Side-chain replacements in a minibinder against a crab C-type lectin domain

The target is a C-type lectin domain-containing protein from Eubrachyura, a group of crabs, and the sequence used may be just one domain of it. The site combines a helix, a short stretch of strand and several loops. The binding effects described here, like the structures behind them, are computed and have not been measured.

Target sequence: MKAVTVAFATLLSVATAQTCAGDFELVGSACYLIPTEEYDWFTAMEHCNNLPLPNGKMAALARVQSCHHLVLLWQHITDKGYPIVDYWLGGTTALDTTGVFRWNSTGEMVPMGVPFWFPGQPDRPHLERALSLSKTGYFADENEIIRQRFICQLV

Starting binder, 66 residues in three helices: SKIQAMKARNKILRALHNVEQGDPKNEAEIKQLIAEIKAALKSMKEQGNPAYEQVKAQFEIVYAKV

Computed backbone of the complex, before any changes:
Amino acid sequence: MKAVTVAFATLLSVATAQTCAGDFELVGSACYLIPTEEYDWFTAMEHCNNLPLPNGKMAALARVQSCHHLVLLWQHITDKGYPIVDYWLGGTTALDTTGVFRWNSTGEMVPMGVPFWFPGQPDRPHLERALSLSKTGYFADENEIIRQRFICQLV
Amino acid sequence: SKIQAMKARNKILRALHNVEQGDPKNEAEIKQLIAEIKAALKSMKEQGNPAYEQVKAQFEIVYAKV
């Protein structure tokens, strides 16, 4: 009944209250939405940013910063029966003139190398300036004008 | 706010992308879009948007091609 008890109840409440706003789905510790529309990268970015969400909440193209989350997100896609295609994520070189991929939502560098990227990628970051979760379950660099599915995340 | 700063940055990134793609194709409309980008950059600087230097650098690359 003291501060320790309240702290435990608070921790349990936070853990059990990890619910996502609107139609977002909880995957690990992140809330994702996988719309049915297919857009180029910038239109997908704007779609996520402009989703009507309560209490000043906002969404952005998804950020995947750990290999654990990469695995969980891809398993979620395959287990829920979403199409096995490429999905735009928030990675872009538009925030860095040296061709470094950064997350549009946070500005952090996208993780490089295995297990995030398909072997040999990114191979053309000056031409393929947007990042997808490809149908192989790896990151890939792709031309931002391609219309494809995409993943929003609560930020 | 962080959200407002991110939305302001993203609006300029979209506009720069459109300039690179030749959209709109009308020269007067492209000039107007470039003027709007310059005004938005000035506002970012005045408001202390942390992405100002990154977006300004991108603008200079795109503008040099126009």

The binder's first helix makes most of the starting contacts. Its I3, M6 and K7 lie against target M58, while R9 and N10 hydrogen-bond to target N104, and L13 rests on target A94 and L95. Further along, binder R14 and H17 meet target F42, and binder E20 pairs with target R129. From the third helix, Q58 and I61 reach the target loop spanning A94 to T97. Each mutant is made from the best design so far and compared with it, and all replacements are in the binder.

The mutant K38→R is predicted to be neutral. This position in the second helix has no steady contact with the target as either lysine or arginine, and the charge is conserved. The starting design stays in place.

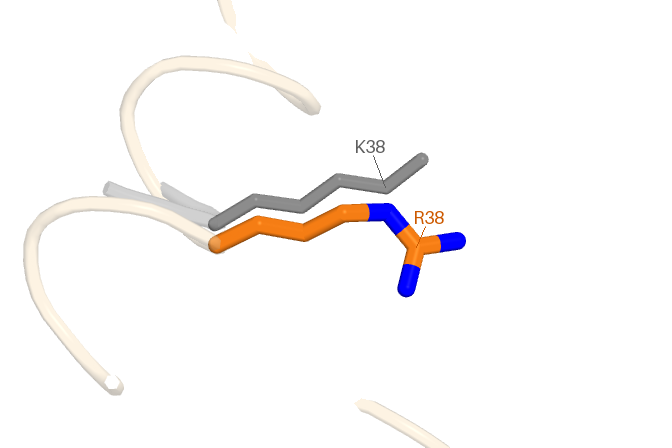
K38→R, with no target residue near enough to draw; close-ups show the old side chain in gray, the new in orange and target residues in blue. Only one of the repeated predictions is pictured each time, with dashes for its possible hydrogen bonds; a bond that most other predictions lack is treated as absent in the text.

With H17→R, computed binding goes down sharply. Histidine packs against target F42. Arginine keeps that contact, touches target E144 and forms a salt bridge with target D40, so the contacts alone do not explain the loss. An added ion pair is no guarantee of improvement.

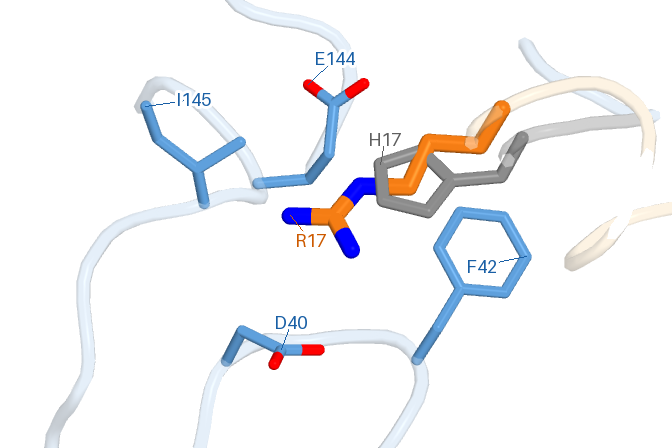
H17→R beside target D40, F42, E144 and I145.

I3→Y + N10→D is predicted to be strongly deleterious, and no reliable binding arrangement emerges. Binder I3 originally touches target M58, while N10 packs on target M45 and hydrogen-bonds to target N49 and N104. Aspartate cannot donate hydrogen bonds as the amide does, and tyrosine adds bulk, so either could be responsible.

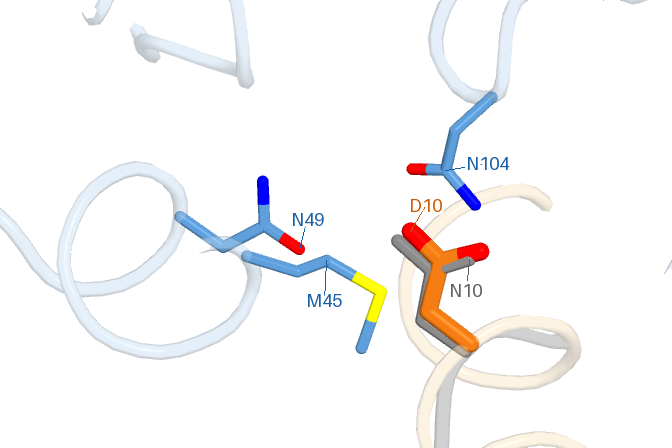
N10→D, laid onto the earlier pose, with target M45, N49 and N104.

H17→D makes the modelled interaction much weaker, leaving the binder's placement uncertain. Aspartate offers no ring to target F42 and would bring negative charge near target E144. Since arginine also fares poorly, this position may suit a compact, largely uncharged ring better than a charge of either sign.

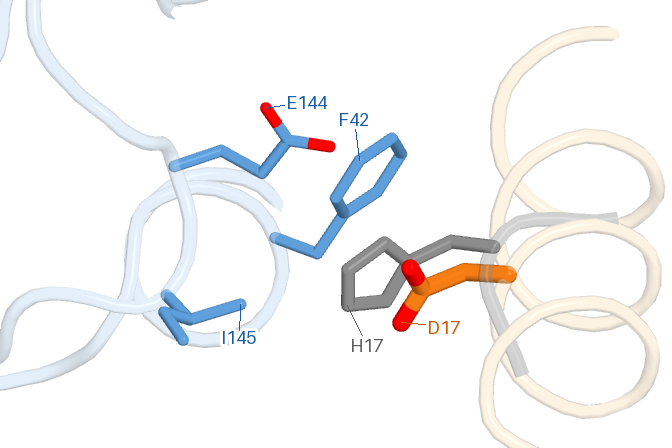
H17→D, laid onto the earlier pose, with target F42, E144 and I145.

For R14→K, computed binding goes down. Arginine packs on target F42 and E46, hydrogen-bonds to target T43 and forms a salt bridge with E46. Lysine touches the same residues but makes neither polar link. Positive charge alone seems insufficient, perhaps because the bonds need arginine's longer reach and flat guanidinium group.

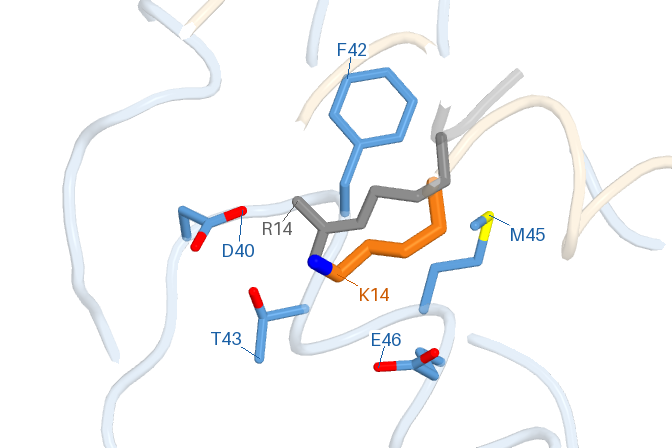
R14→K among target D40, F42, T43, M45 and E46.

Under R14→Q the modelled interaction gets far weaker, and the binder finds no dependable position. Glutamine is shorter than arginine and uncharged, so it cannot supply the salt bridge to target E46.

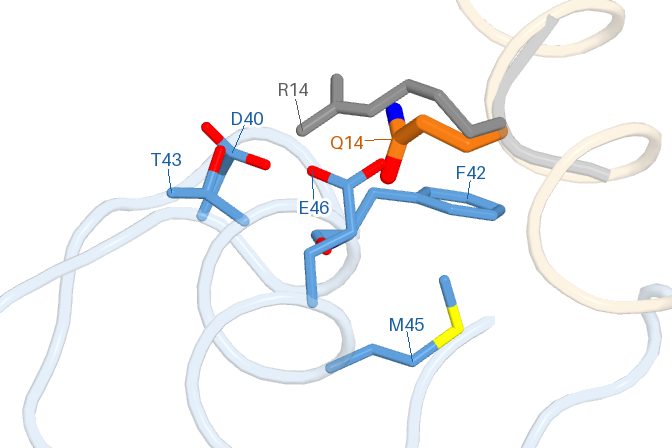
R14→Q, laid onto the earlier pose, with target D40, F42, T43, M45 and E46.

R14→I + A57→L is predicted to be highly deleterious. The binder docks differently, with I14 against target V71 and Q75 instead of F42 and E46. In the third helix, A57 only grazes target T97, and L57 has no lasting contact. The shift is consistent with R14 helping to locate the binder, although the two replacements cannot be separated.

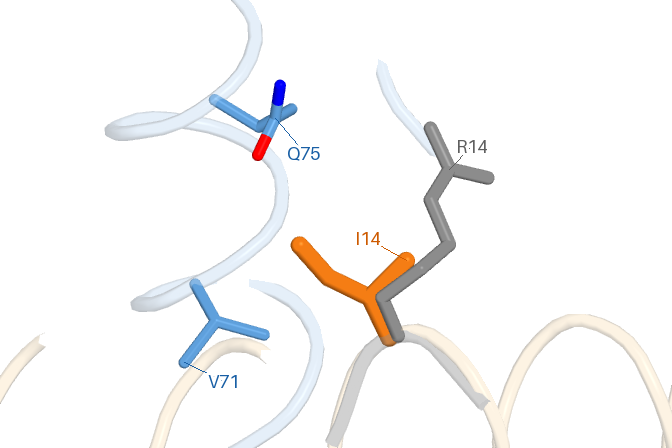
R14→I with target V71 and Q75, the old binder laid onto the new pose.

I61→T sends computed binding steeply down, with no convincing docked structure. Isoleucine in the third helix packs against target T97. Threonine is also branched but is smaller and more polar, which suggests that hydrophobic bulk matters here.

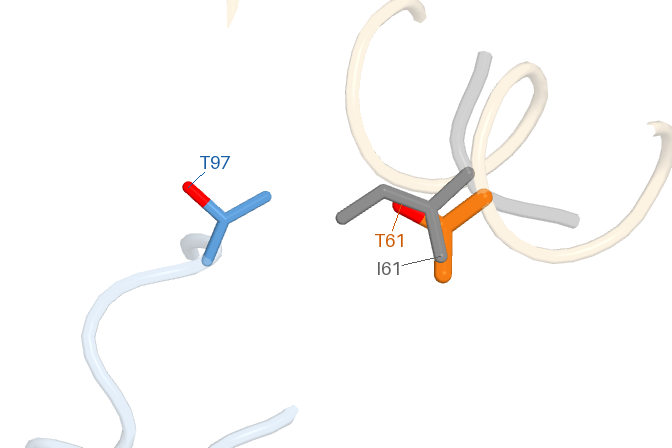
I61→T next to target T97.

With Q47→E, the modelled interaction gets stronger. Neither residue at this second-helix position contacts the target steadily, although binder I61 now also packs on target D96. The effect is presumably indirect, through overall charge or the seating of the helices. This becomes the best design so far, and E47 is carried forward.

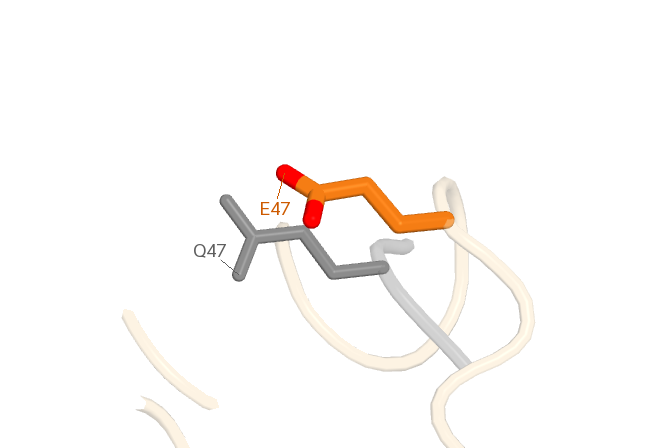
Q47→E, the old binder laid onto the new pose, with no target residue in drawing range.

For R14→N + Q58→W, computed binding goes down a long way and the pose becomes unreliable. In the current design, binder R14 holds target F42 and E46, and binder Q58 lies against target L95. Asparagine gives up the salt bridge, and tryptophan may crowd the loop, but their shares of the loss are unknown.

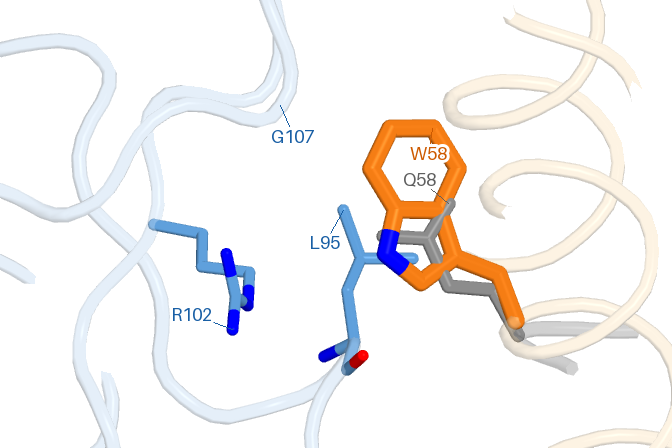
Q58→W, laid onto the earlier pose, with target L95, R102 and G107.

Y63→D is predicted to be neutral. Although it lies in the third helix close to I61, this position makes no consistent contact with the target before or after, which may be why so large a chemical change is tolerated. It is not carried forward.

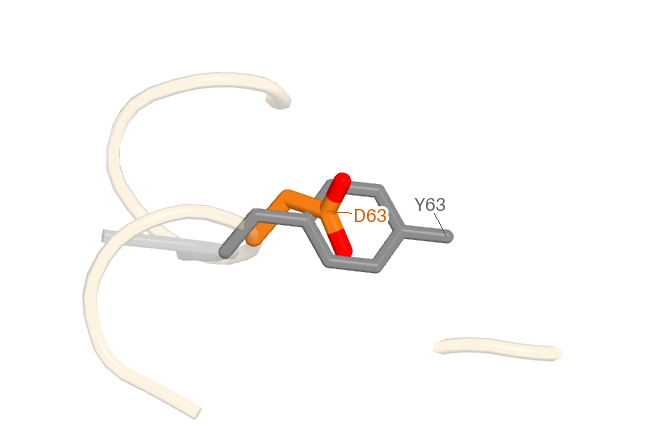
Y63→D, with no target residue close enough to show.

N26→Y leaves the modelled interaction much weaker. Neither side chain in the second helix engages the target, yet binder R9 loses its contact with target G107, and binder I61 its contact with target D96. Asparagine often caps the start of a helix, so one possible cause is a disturbance of the binder's own fold.

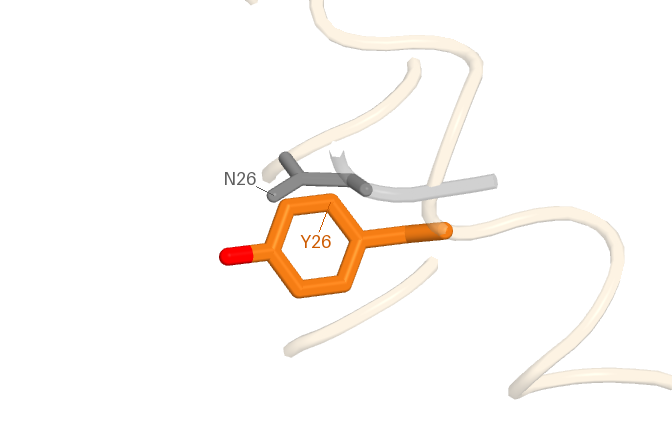
N26→Y, with no target residue close enough to show.

N18→F + K38→R is predicted to be beneficial. Neither position, in the first and second helix respectively, contacts the target steadily, but the interface adjusts. Binder R9 and L13 gain packing on target N104, while R9 leaves target L95 and G107, and binder I61 leaves L95. The neutral result for K38→R alone points toward F18, though that test lacked E47, and the contacts give no clear mechanism. Both replacements join E47 in the best design so far.

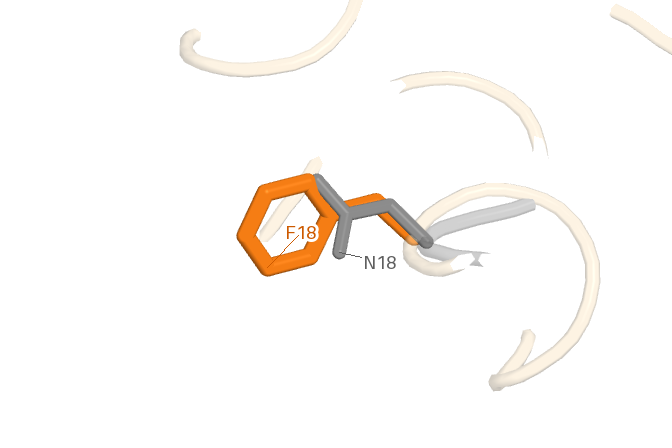
N18→F, with no target residue close enough to show.

With K7→V + R9→F, computed binding goes down heavily. Valine keeps lysine's contact with target M58. Arginine hydrogen-bonds to the backbone of target N104 and S105, whereas phenylalanine only packs on target T106 and G107. Binder Q54 also loses its hydrogen bond to the G107 backbone. The missing bonds are a plausible cause, though V7 may contribute.

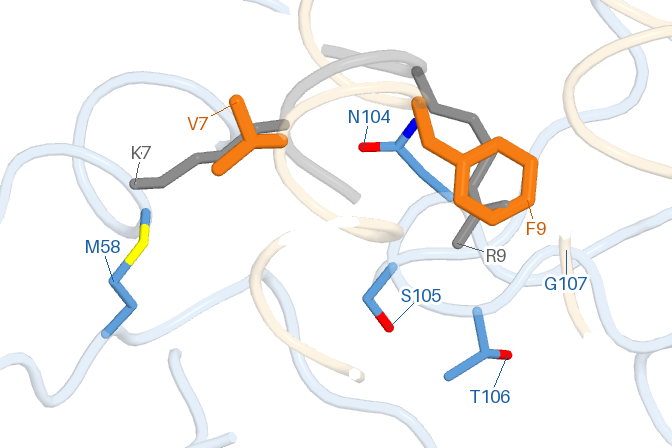
R9→F and K7→V with target M58, N104, S105, T106 and G107.

R9→V is predicted to be deleterious. Valine still touches target N104 but cannot make arginine's backbone hydrogen bonds, and neighboring binder N10 loses its bond to N104 as well. With this replacement tested alone, the case grows that the target loop favors a long hydrogen-bond donor at position 9.

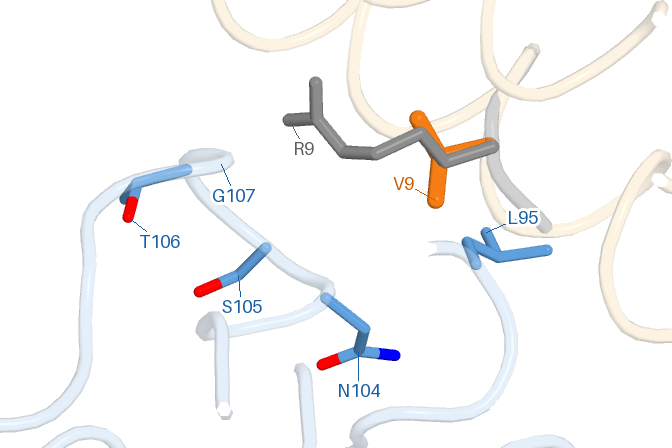
R9→V beside target L95, N104, S105, T106 and G107.

For I3→A + M6→I, the modelled interaction gets much weaker. Position 3 only brushes target M58 in either form, and I6 meets the same target residues as methionine: M58, S105 and V155. Elsewhere, binder R9 loses target T106 and binder L13 loses target N104. Branched isoleucine may fit less well than flexible methionine, but the contacts explain little and neither replacement is isolated.

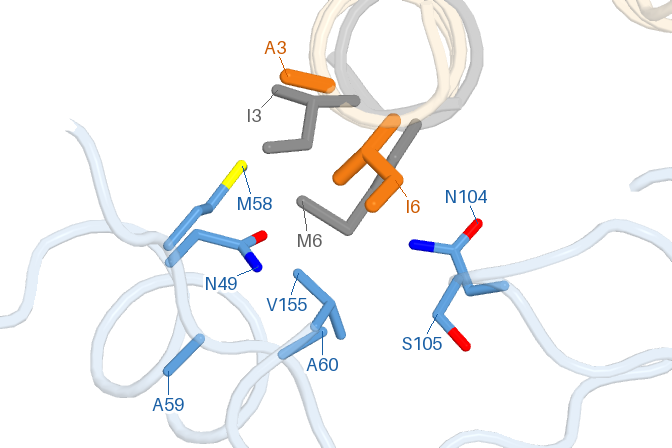
M6→I and I3→A with target N49, M58, A59, A60, N104, S105 and V155.

R14→L + E20→S brings computed binding down. Leucine packs on target M45 and E46, replacing arginine's contact with F42 and its salt bridge to E46. Serine abandons glutamate's salt bridge to target R129, while also removing a like charge near target E144. Hydrophobic packing may partly stand in for arginine, but the pair does not make up for the lost ionic links.

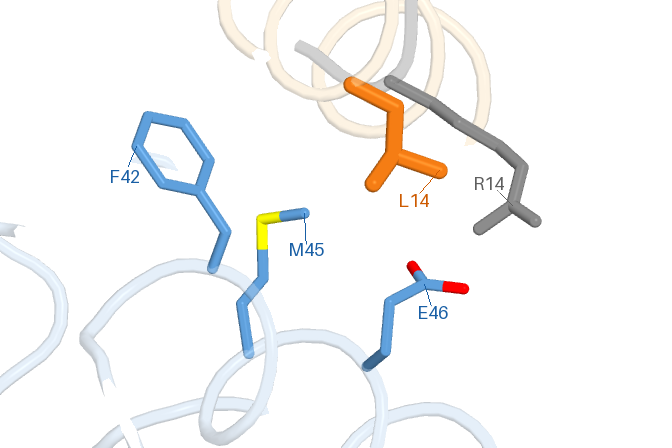
R14→L against target F42, M45 and E46.

K2→Q + Q58→R is predicted to be deleterious. Binder position 2 loses only a glancing contact with target S105. Binder R58 packs on target L95 as glutamine does, but places positive charge near target R102. Repulsion is a reasonable explanation, though it is not tested separately.

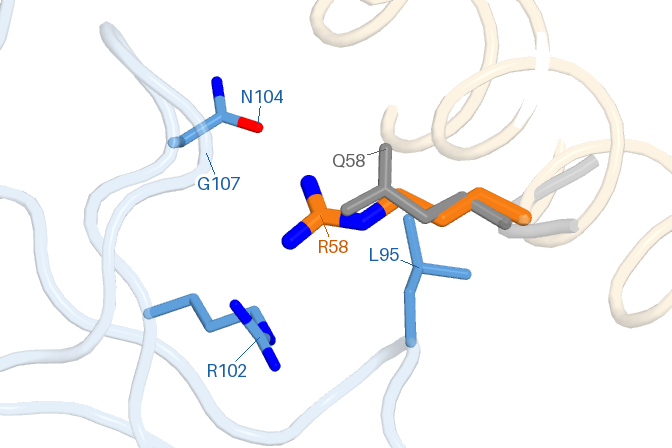
Q58→R near target L95, R102, N104 and G107.

The best design overall carries N18→F + K38→R + Q47→E. Its interface is confidently modelled and its predicted binding is far better than at the start, although none of these residues steadily touches the target.

Final sequence: SKIQAMKARNKILRALHFVEQGDPKNEAEIKQLIAEIRAALKSMKEEGNPAYEQVKAQFEIVYAKV

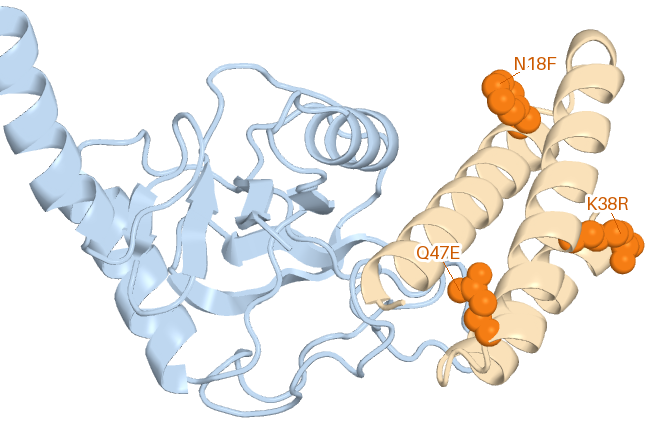
The final complex, with the target pale blue, the binder pale orange and the side chains changed from the start as orange spheres.

For this target, the predictions favor a first helix that combines hydrophobic packing with well-placed polar groups. The clearest preferences are arginine at binder position 14 for target F42 and E46, arginine at 9 for the backbone of target N104 and S105, histidine at 17 against target F42, and isoleucine at 61, in the third helix, against target T97. Paired replacements give weaker support for methionine at 6 by target M58, an amide at 10 for target N49 and N104, glutamate at 20 for target R129, and glutamine at 58 by target L95. Binder I12, L13 and L16 cover target W41, M45, A94 and L95 between them, but are untested.

The predictions disfavor shortening or neutralizing either interface arginine, putting aspartate or arginine at 17, making 61 small and polar, and probably adding positive charge near target R102. Positions outside the interface also deserve attention: the modelled gains come from there, yet so does the large loss on replacing N26 with tyrosine.